The target is the protein with UniProt accession Q39962.

Target sequence: DPTDGFTEVPLTEDNFVIQKPYDKPLNDRYSYKNGIRRLWVYENDKPFKVGSPTRPRTEIRIKGHDYSSGVWQFEGQVHVPEGTSGVTVMQVFGAVNKATALQLRVYNGDLKSYKSNSVATDIYNKWLRVNVIHKVGKGEITVFINGQQKLVVNDDGPAEHYFKCGVYAAPDGSSNYMESRWKNIKLYKSDNK

Starting antibody Fv: VH: QVQLVQSGAEVKKPGASVKVSCKASGYTFTSSYYMAWVRQAPGQGLEWMGLINPSGGSTWYAQKFQGRVTMTRDTSTSTVYMELSSLRSEDTAVYYCARDYDEWYYFDYWGQGTLVTVSS VL: EIVLTQSPDFQSVTPKEKVTITCQASQSIGSSLLWYQQKPDQSPKLLIKYASQSFSGVPSRFSGSGSGTDFTLTINSLEAEDAATYYCHQSYSLPPYTFGGGTKVEIK

Predicted complex (target, then binder):
Amino acid sequence: DPTDGFTEVPLTEDNFVIQKPYDKPLNDRYSYKNGIRRLWVYENDKPFKVGSPTRPRTEIRIKGHDYSSGVWQFEGQVHVPEGTSGVTVMQVFGAVNKATALQLRVYNGDLKSYKSNSVATDIYNKWLRVNVIHKVGKGEITVFINGQQKLVVNDDGPAEHYFKCGVYAAPDGSSNYMESRWKNIKLYKSDNK
Amino acid sequence: QVQLVQSGAEVKKPGASVKVSCKASGYTFTSSYYMAWVRQAPGQGLEWMGLINPSGGSTWYAQKFQGRVTMTRDTSTSTVYMELSSLRSEDTAVYYCARDYDEWYYFDYWGQGTLVTVSS
Amino acid sequence: EIVLTQSPDFQSVTPKEKVTITCQASQSIGSSLLWYQQKPDQSPKLLIKYASQSFSGVPSRFSGSGSGTDFTLTINSLEAEDAATYYCHQSYSLPPYTFGGGTKVEIK
Repeated sequence: DPTDGFTEVPLTEDNFVIQKPYDKPLNDRYSYKNGIRRLWVYENDKPFKVGSPTRPRTEIRIKGHDYSSGVWQFEGQVHVPEGTSGVTVMQVFGAVNKATALQLRVYNGDLKSYKSNSVATDIYNKWLRVNVIHKVGKGEITVFINGQQKLVVNDDGPAEHYFKCGVYAAPDGSSNYMESRWKNIKLYKSDNK
Repeated sequence: QVQLVQSGAEVKKPGASVKVSCKASGYTFTSSYYMAWVRQAPGQGLEWMGLINPSGGSTWYAQKFQGRVTMTRDTSTSTVYMELSSLRSEDTAVYYCARDYDEWYYFDYWGQGTLVTVSS
Repeated sequence: EIVLTQSPDFQSVTPKEKVTITCQASQSIGSSLLWYQQKPDQSPKLLIKYASQSFSGVPSRFSGSGSGTDFTLTINSLEAEDAATYYCHQSYSLPPYTFGGGTKVEIK
């Protein structure tokens, strides 16, 4: 199991900061009911930050545990309804040469690293367990789906890092409506450095 | 070792223009990092002037400076420029460039500052 | 526009004593508040991000707290090199990114 050798880092609601279109109240793009966080956005929504040229998003930014060393793990279960495409659903932020070290995107029911490496197929309308392990000292990120290792990539160098999940319209085009649902979001730190 | 190195001090007459440069090193200039310009009049606090995204050259200016400020960049030299026109004595200030990240929304590294003095 | 009001404008403090600086936002900004230190004739330096997280290399005597509208920067035991002006800064929304008016801290 990808969580073997890891210790859970407790999270509270204060750790779940929602980034959303700047002109929308929270409940117009986010809900948390029965343990399930629903995050959605439209292609023509405003960016998160006034004046930003970035695409629309509704994402959980995990606050309070930014890291620049050690071995850290994100875990969560994601459900993407059919019709959502051209969207990032999970990220590892921070890199020397670019903003992110990893983006997991959905294109027509396929989960990919950015636009290239396939991580899972036929993902619509079911729950997937996603684990992402970041070994900063080795510059390495490993992705697991339903407990099975699917991808190992380089993290593109040292930075301050954090995890995000939700929906963020991809720069190359997106569906008009984008939604992801998340449950059992957890953060882990390894006892090894 | 991010560094932001600005051009030297300038003395200008009212009505002239000034163009201040900020050369970046130690990171990828055209990534998701923006460059902000912030000024500080003598004995006063910090005043944000605007923001440029070096990747595409898009700019956003504070309302107070709209129409007088132009921010540009040269990706081949990793340099951002701020030009302020129709200078007045109250434009006398130290002008700083500062690195901003569209996801972090704070200024982690600052240039050394450029004093612009406007006097007749 | 979000207005940040700092208090006090000025403090003269005996070395080794505690310094407390407050910043109040005109509306809730969550934890999107930063603290900067500016020593005389120097550019500002980031101390605290996200209201309470120390930036790399910042001495442990500096800490931040608060959320929503009320925020505090604390220097637990003032050192001589901490004589500076401290600014809060909100990163919640544009325009403009706004700074507090500053708090000057001197050694008594």

All structures and binding effects described here are computed estimates that only experiments could confirm.

Design 1 made the mutations H:Ser32Tyr and H:Glu103Asp (H: and L: mark the heavy and light chains, target residues have no prefix, and each chain is numbered sequentially). The starting antibody could not be placed reliably on the target, so the old contacts were unknown. Predicted binding stayed equally poor, and the start remained our reference, the best design so far.

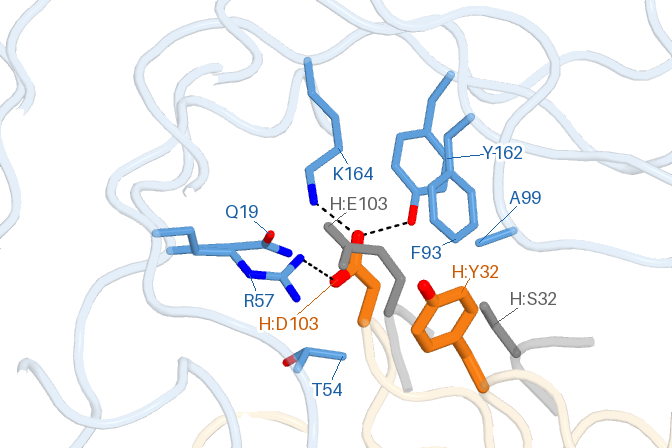
H:Glu103Asp and H:Ser32Tyr are shown with old side chains in gray, new ones in orange, and target residues including Thr54, Arg57 and Lys164 in blue. Each close-up shows one of several predicted models, with close polar atoms joined by dashes; the discussion ignores those that don't recur across predictions.

Design 2 combined H:Trp60His in CDR-H2, H:Glu103Tyr in CDR-H3 and the framework mutation L:Lys49Tyr, again at positions without known partners. It was an equally poor predicted binder, with no dependable placement to interpret.

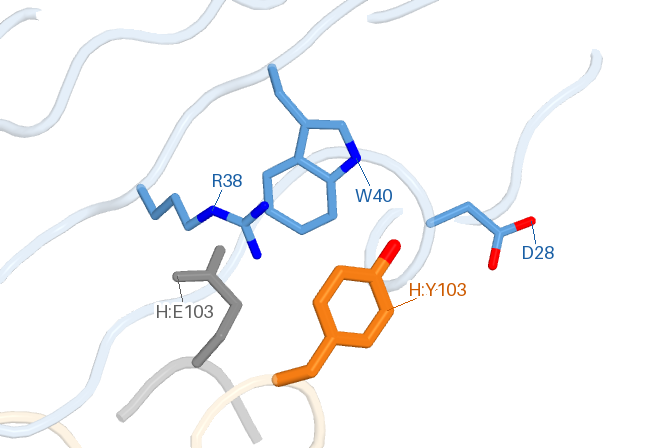
H:Glu103Tyr appears with Asp28, Arg38 and Trp40, with the old binder overlaid on the new pose.

Design 3 paired L:Ser31Asp in CDR-L1 with L:Leu94Tyr in CDR-L3, whose original contacts were also unknown. Expected affinity was no better, and the binding mode stayed unresolved.

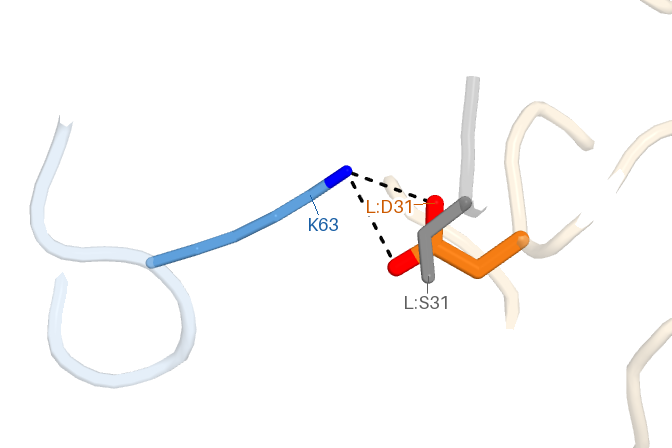
L:Ser31Asp is shown with Lys63.

Design 4 brought H:Glu103Asp and L:Ser31Asp together on the starting antibody. It was a better predicted binder and became the reference. Now we could see an interface. H:Asp103 formed salt bridges with Arg57 and Lys164, hydrogen-bonded to Gln19 and Tyr162, and lay against Phe93, though close to the like charge of Glu59. L:Asp31 paired with Lys63. Matching acids to these basic residues probably helped, but neither mutation was tested alone.

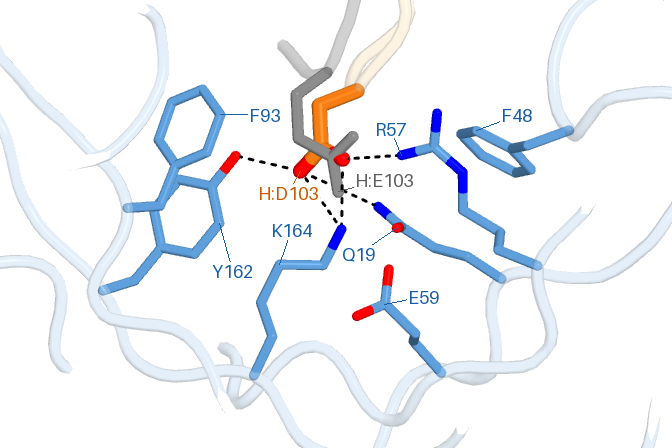
H:Glu103Asp is shown among Gln19, Arg57, Glu59, Phe93, Tyr162 and Lys164.

Design 5 added L:Leu94Tyr, where the leucine had just grazed Val50. It was predicted to bind more weakly, and its placement became uncertain. Perhaps this spot had no room for a larger, more polar ring, which might also have held back design 3.

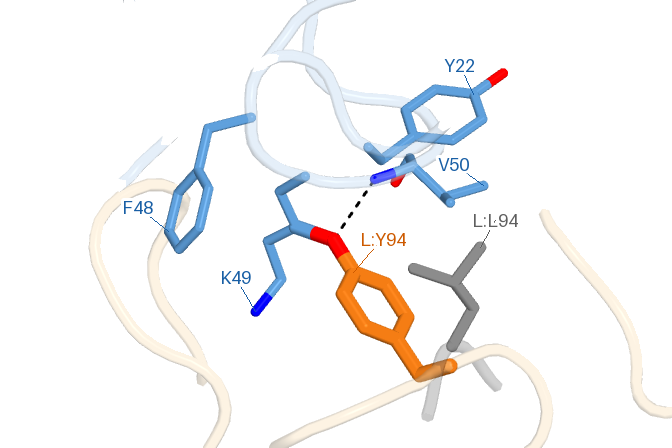
L:Leu94Tyr appears with Tyr22, Phe48, Lys49 and Val50.

Design 6 combined H:Ser32Tyr in CDR-H1 with L:Gln53Glu in CDR-L2. The serine had brushed Thr54, and the glutamine had hydrogen-bonded to Asp66 and the Gly64 backbone. Predicted affinity was about the same, so the reference stood. The tyrosine rested on Pro53 and Thr54, while the glutamate made backbone hydrogen bonds but brought its charge near Asp66. Added packing and repulsion may have cancelled.

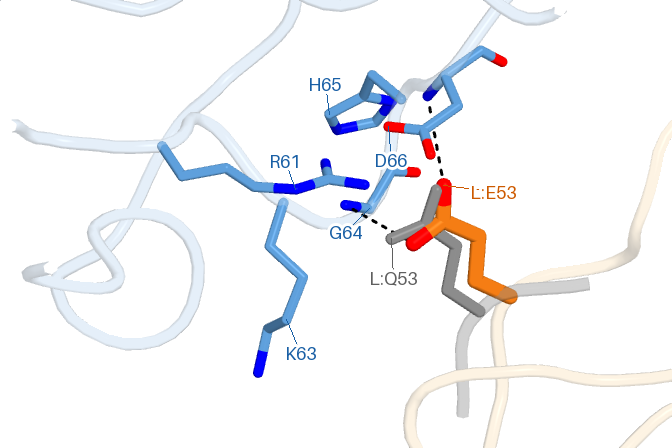
L:Gln53Glu is shown with Arg61 and the loop from Lys63 to Asp66.

Design 7 joined H:Ser32Tyr, beside Thr54, with L:Tyr92Asp, which replaced a CDR-L3 tyrosine lacking any consistent target contact. This was a poorer predicted binder, with no reliable placement. Because design 6 had tolerated H:Tyr32, suspicion fell on L:Tyr92Asp, although the contacts offered no explanation.

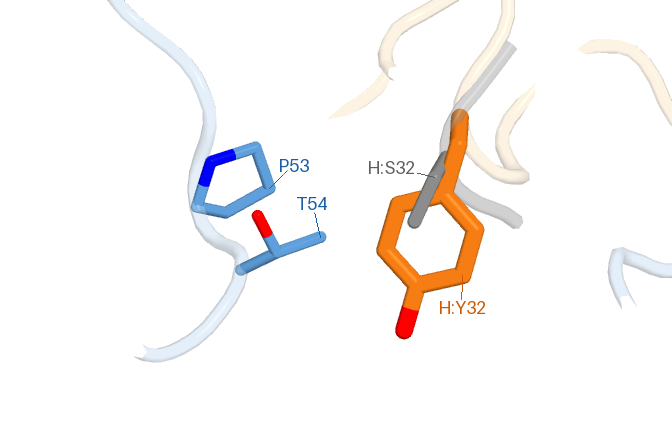
H:Ser32Tyr appears with Pro53 and Thr54.

Design 8 made H:Tyr34Thr, L:Tyr50Gln and L:Tyr97Asn. These tyrosines had, respectively, hydrogen-bonded to the Ser52 backbone, leaned on Lys63 and lightly touched Lys49. Together the mutations were expected to reduce affinity, and the complex was no longer well defined. Losing three rings may have removed supporting surface, but their separate effects were unknown.

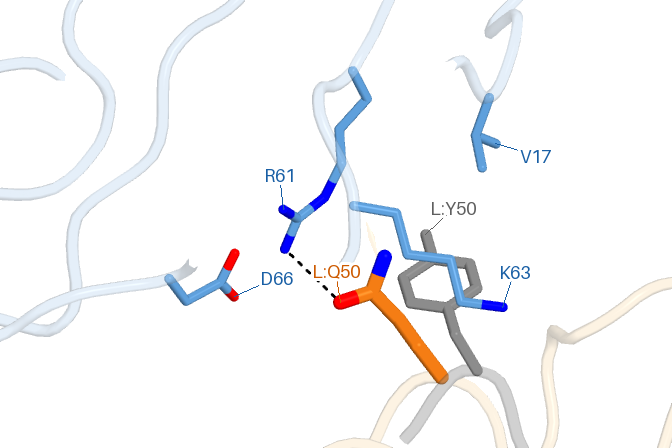
L:Tyr50Gln is shown with Val17, Arg61, Lys63 and Asp66.

Design 9 tried H:Asn53Tyr in CDR-H2, where the asparagine had sat against Pro53. Predicted binding hardly changed, and the mutation was not kept. The tyrosine still touched only Pro53. Aromatic rings often stack well on proline, but here that apparently brought no net gain.

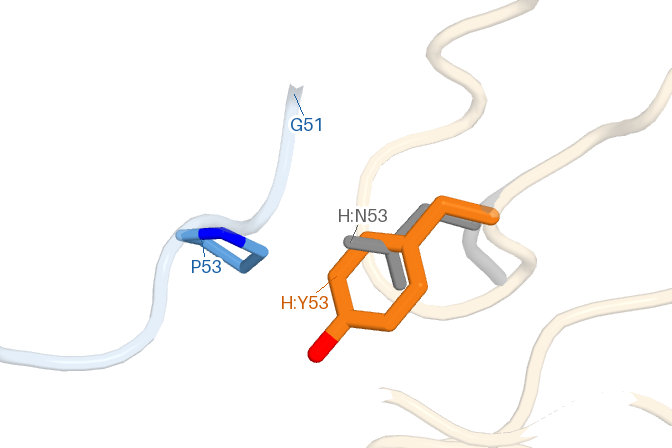
H:Asn53Tyr appears with Gly51 and Pro53.

Design 10 combined H:Asn53Tyr with H:Asp100Gly and H:Trp104Asp in CDR-H3. H:Asp100 had formed a salt bridge with Lys49, while H:Trp104 had contacted Phe93 and bonded to Lys49 through its backbone. The design was predicted to bind far more tightly, and all three mutations entered the reference. H:Asp104 now made a salt bridge with Arg61, despite nearby Asp66. H:Tyr53 spread across Gly51, Ser52 and Pro53, and H:Gly100 had no lasting contact. Since the tyrosine alone had been neutral, the CDR-H3 mutations seemed necessary, perhaps through the new charge pair and a more flexible loop.

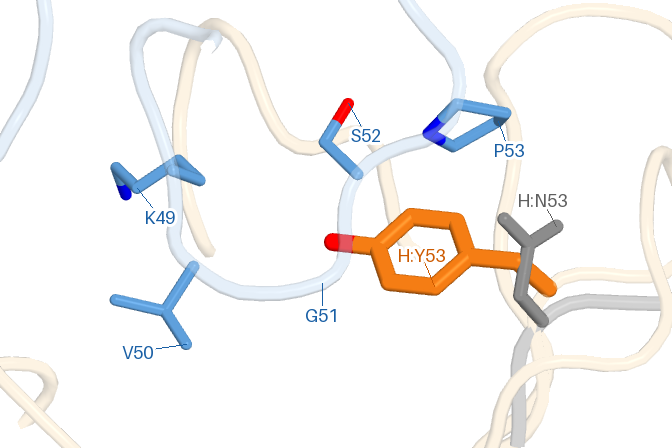
H:Asn53Tyr is shown with the target loop from Lys49 to Pro53.

Design 11 tested L:Gln53Glu alone, replacing a glutamine that touched Gly64 and hydrogen-bonded to Asp66. Expected affinity stayed about level, and the reference was retained. The glutamate contacted Lys63 and bonded to the Gly64 backbone, but repulsion from Asp66 plausibly offset those gains.

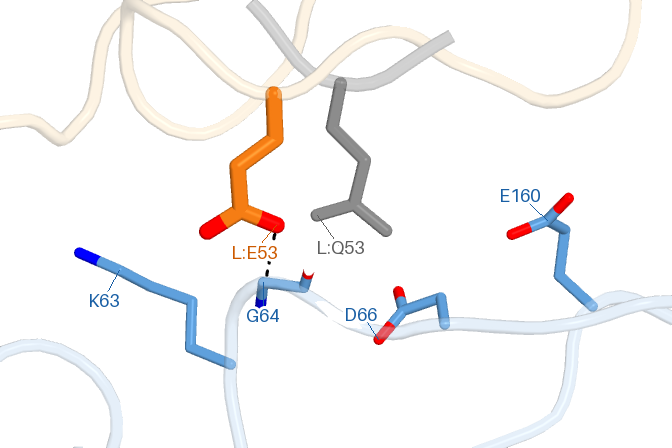
L:Gln53Glu appears with Lys63, Gly64, Asp66 and Glu160.

Design 12 made H:Ser31Asp, H:Asp102Tyr and L:Gln53Glu. The serine had no regular partner, the aspartate had hydrogen-bonded to Ser52, and the glutamine to Asp66. The result was a poorer predicted binder. H:Asp31 reached Lys98, and L:Glu53 again sat near Asp66. H:Tyr102 lay on Pro53 and Thr54 without the Ser52 bond, while neighbouring H:Asp103 lost a hydrogen bond to Gln19 and its contact with Phe93. The bulky ring may have disturbed CDR-H3, though it was never tested alone.

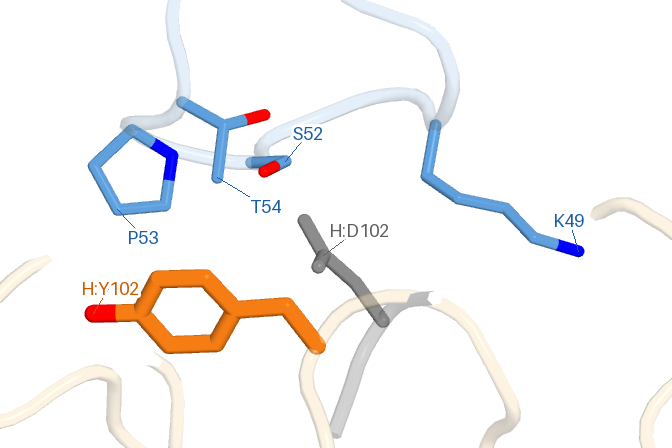
H:Asp102Tyr is shown with Lys49, Ser52, Pro53 and Thr54.

Design 13 combined H:Ser31Asp, H:Tyr33Trp and H:Asp104Glu. The serine had been unengaged, the tyrosine had skimmed Ala95, Lys98 and Ala99, and the aspartate had paired with Arg61. These mutations were expected to enhance affinity, and the design became the reference. H:Asp31 met Lys98, and H:Trp33 settled against Lys98 and Ala99. H:Glu104 kept the Arg61 bridge, added contacts with Phe93, Tyr162 and Lys49, and no longer lay close to Asp66. Elsewhere, H:Thr28 gained hydrogen bonds to Asn97. The longer acid and broader ring may both have fitted better, but their shares could not be separated.

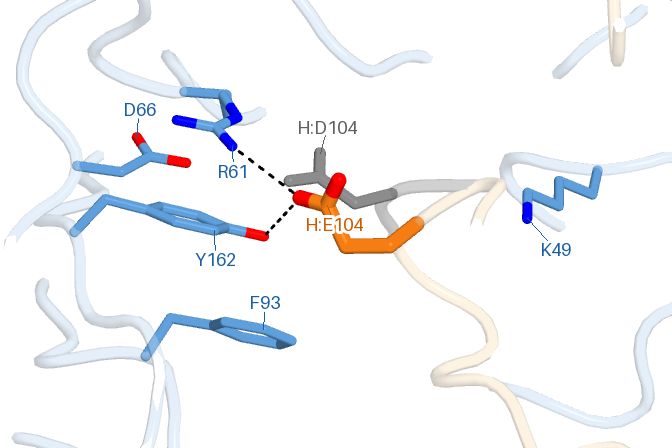
H:Asp104Glu appears with Lys49, Arg61, Asp66, Phe93 and Tyr162.

Design 14 made H:Glu104Gln, exchanging the acid that contacted Arg61, Tyr162, Phe93 and Lys49 for a neutral amide of similar size. It was predicted to bind far more weakly. The glutamine kept only the Phe93 contact, and H:Thr28 lost hydrogen bonds and packing with Asn97. With shape nearly unchanged, the likeliest cause was the missing negative charge opposite Arg61.

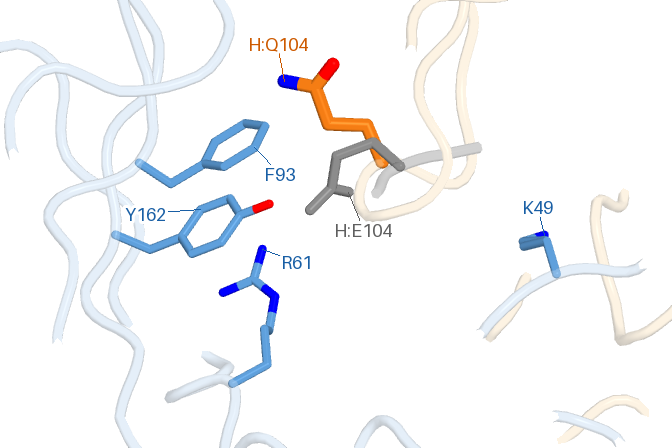
H:Glu104Gln is shown with Lys49, Arg61, Phe93 and Tyr162.

The best overall was design 13, a far better predicted binder than the start, with a confidently modelled interface. It carried H:Ser31Asp, H:Tyr33Trp, H:Asn53Tyr, H:Asp100Gly, H:Glu103Asp, H:Trp104Glu and L:Ser31Asp.

Final sequence: VH: QVQLVQSGAEVKKPGASVKVSCKASGYTFTDSWYMAWVRQAPGQGLEWMGLIYPSGGSTWYAQKFQGRVTMTRDTSTSTVYMELSSLRSEDTAVYYCARGYDDEYYFDYWGQGTLVTVSS VL: EIVLTQSPDFQSVTPKEKVTITCQASQSIGDSLLWYQQKPDQSPKLLIKYASQSFSGVPSRFSGSGSGTDFTLTINSLEAEDAATYYCHQSYSLPPYTFGGGTKVEIK

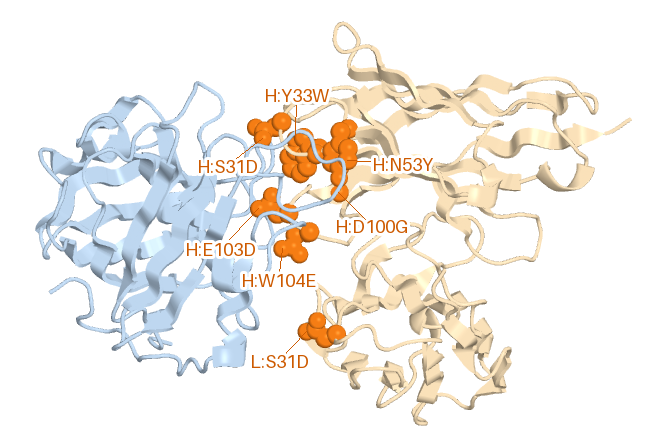
The whole final complex is shown with the target in pale blue, the binder in pale orange, and side chains that differ from the start as orange spheres.

So what did this target want from a binder? Above all, the predictions favored a run of acids in CDR-H3 facing its basic strand residues: H:Asp102 at Arg57, H:Asp103 at Arg57 and Lys164, and H:Glu104 at Arg61. The charge at H:Glu104 had the clearest support, because a single mutation tested it. L:Asp31 supplied a further acid for Lys63.

Around those charges, the favored design placed aromatic rings against the target's loops, with H:Tyr53 on Ser52 and Pro53 and H:Trp33 on Lys98 and Ala99. It also had glycine at H:100 and a small polar side chain, H:Thr28, at Asn97.

The predictions argued against neutralizing H:Glu104 or putting tyrosine in place of L:Leu94. More tentatively, because those mutations came in groups, they disfavored a bulky ring at H:102 and the removal of H:Tyr34, L:Tyr50, L:Tyr92 and L:Tyr97. Nor was negative charge useful everywhere: an acid at L:53, beside the target's own Asp66, brought no predicted gain.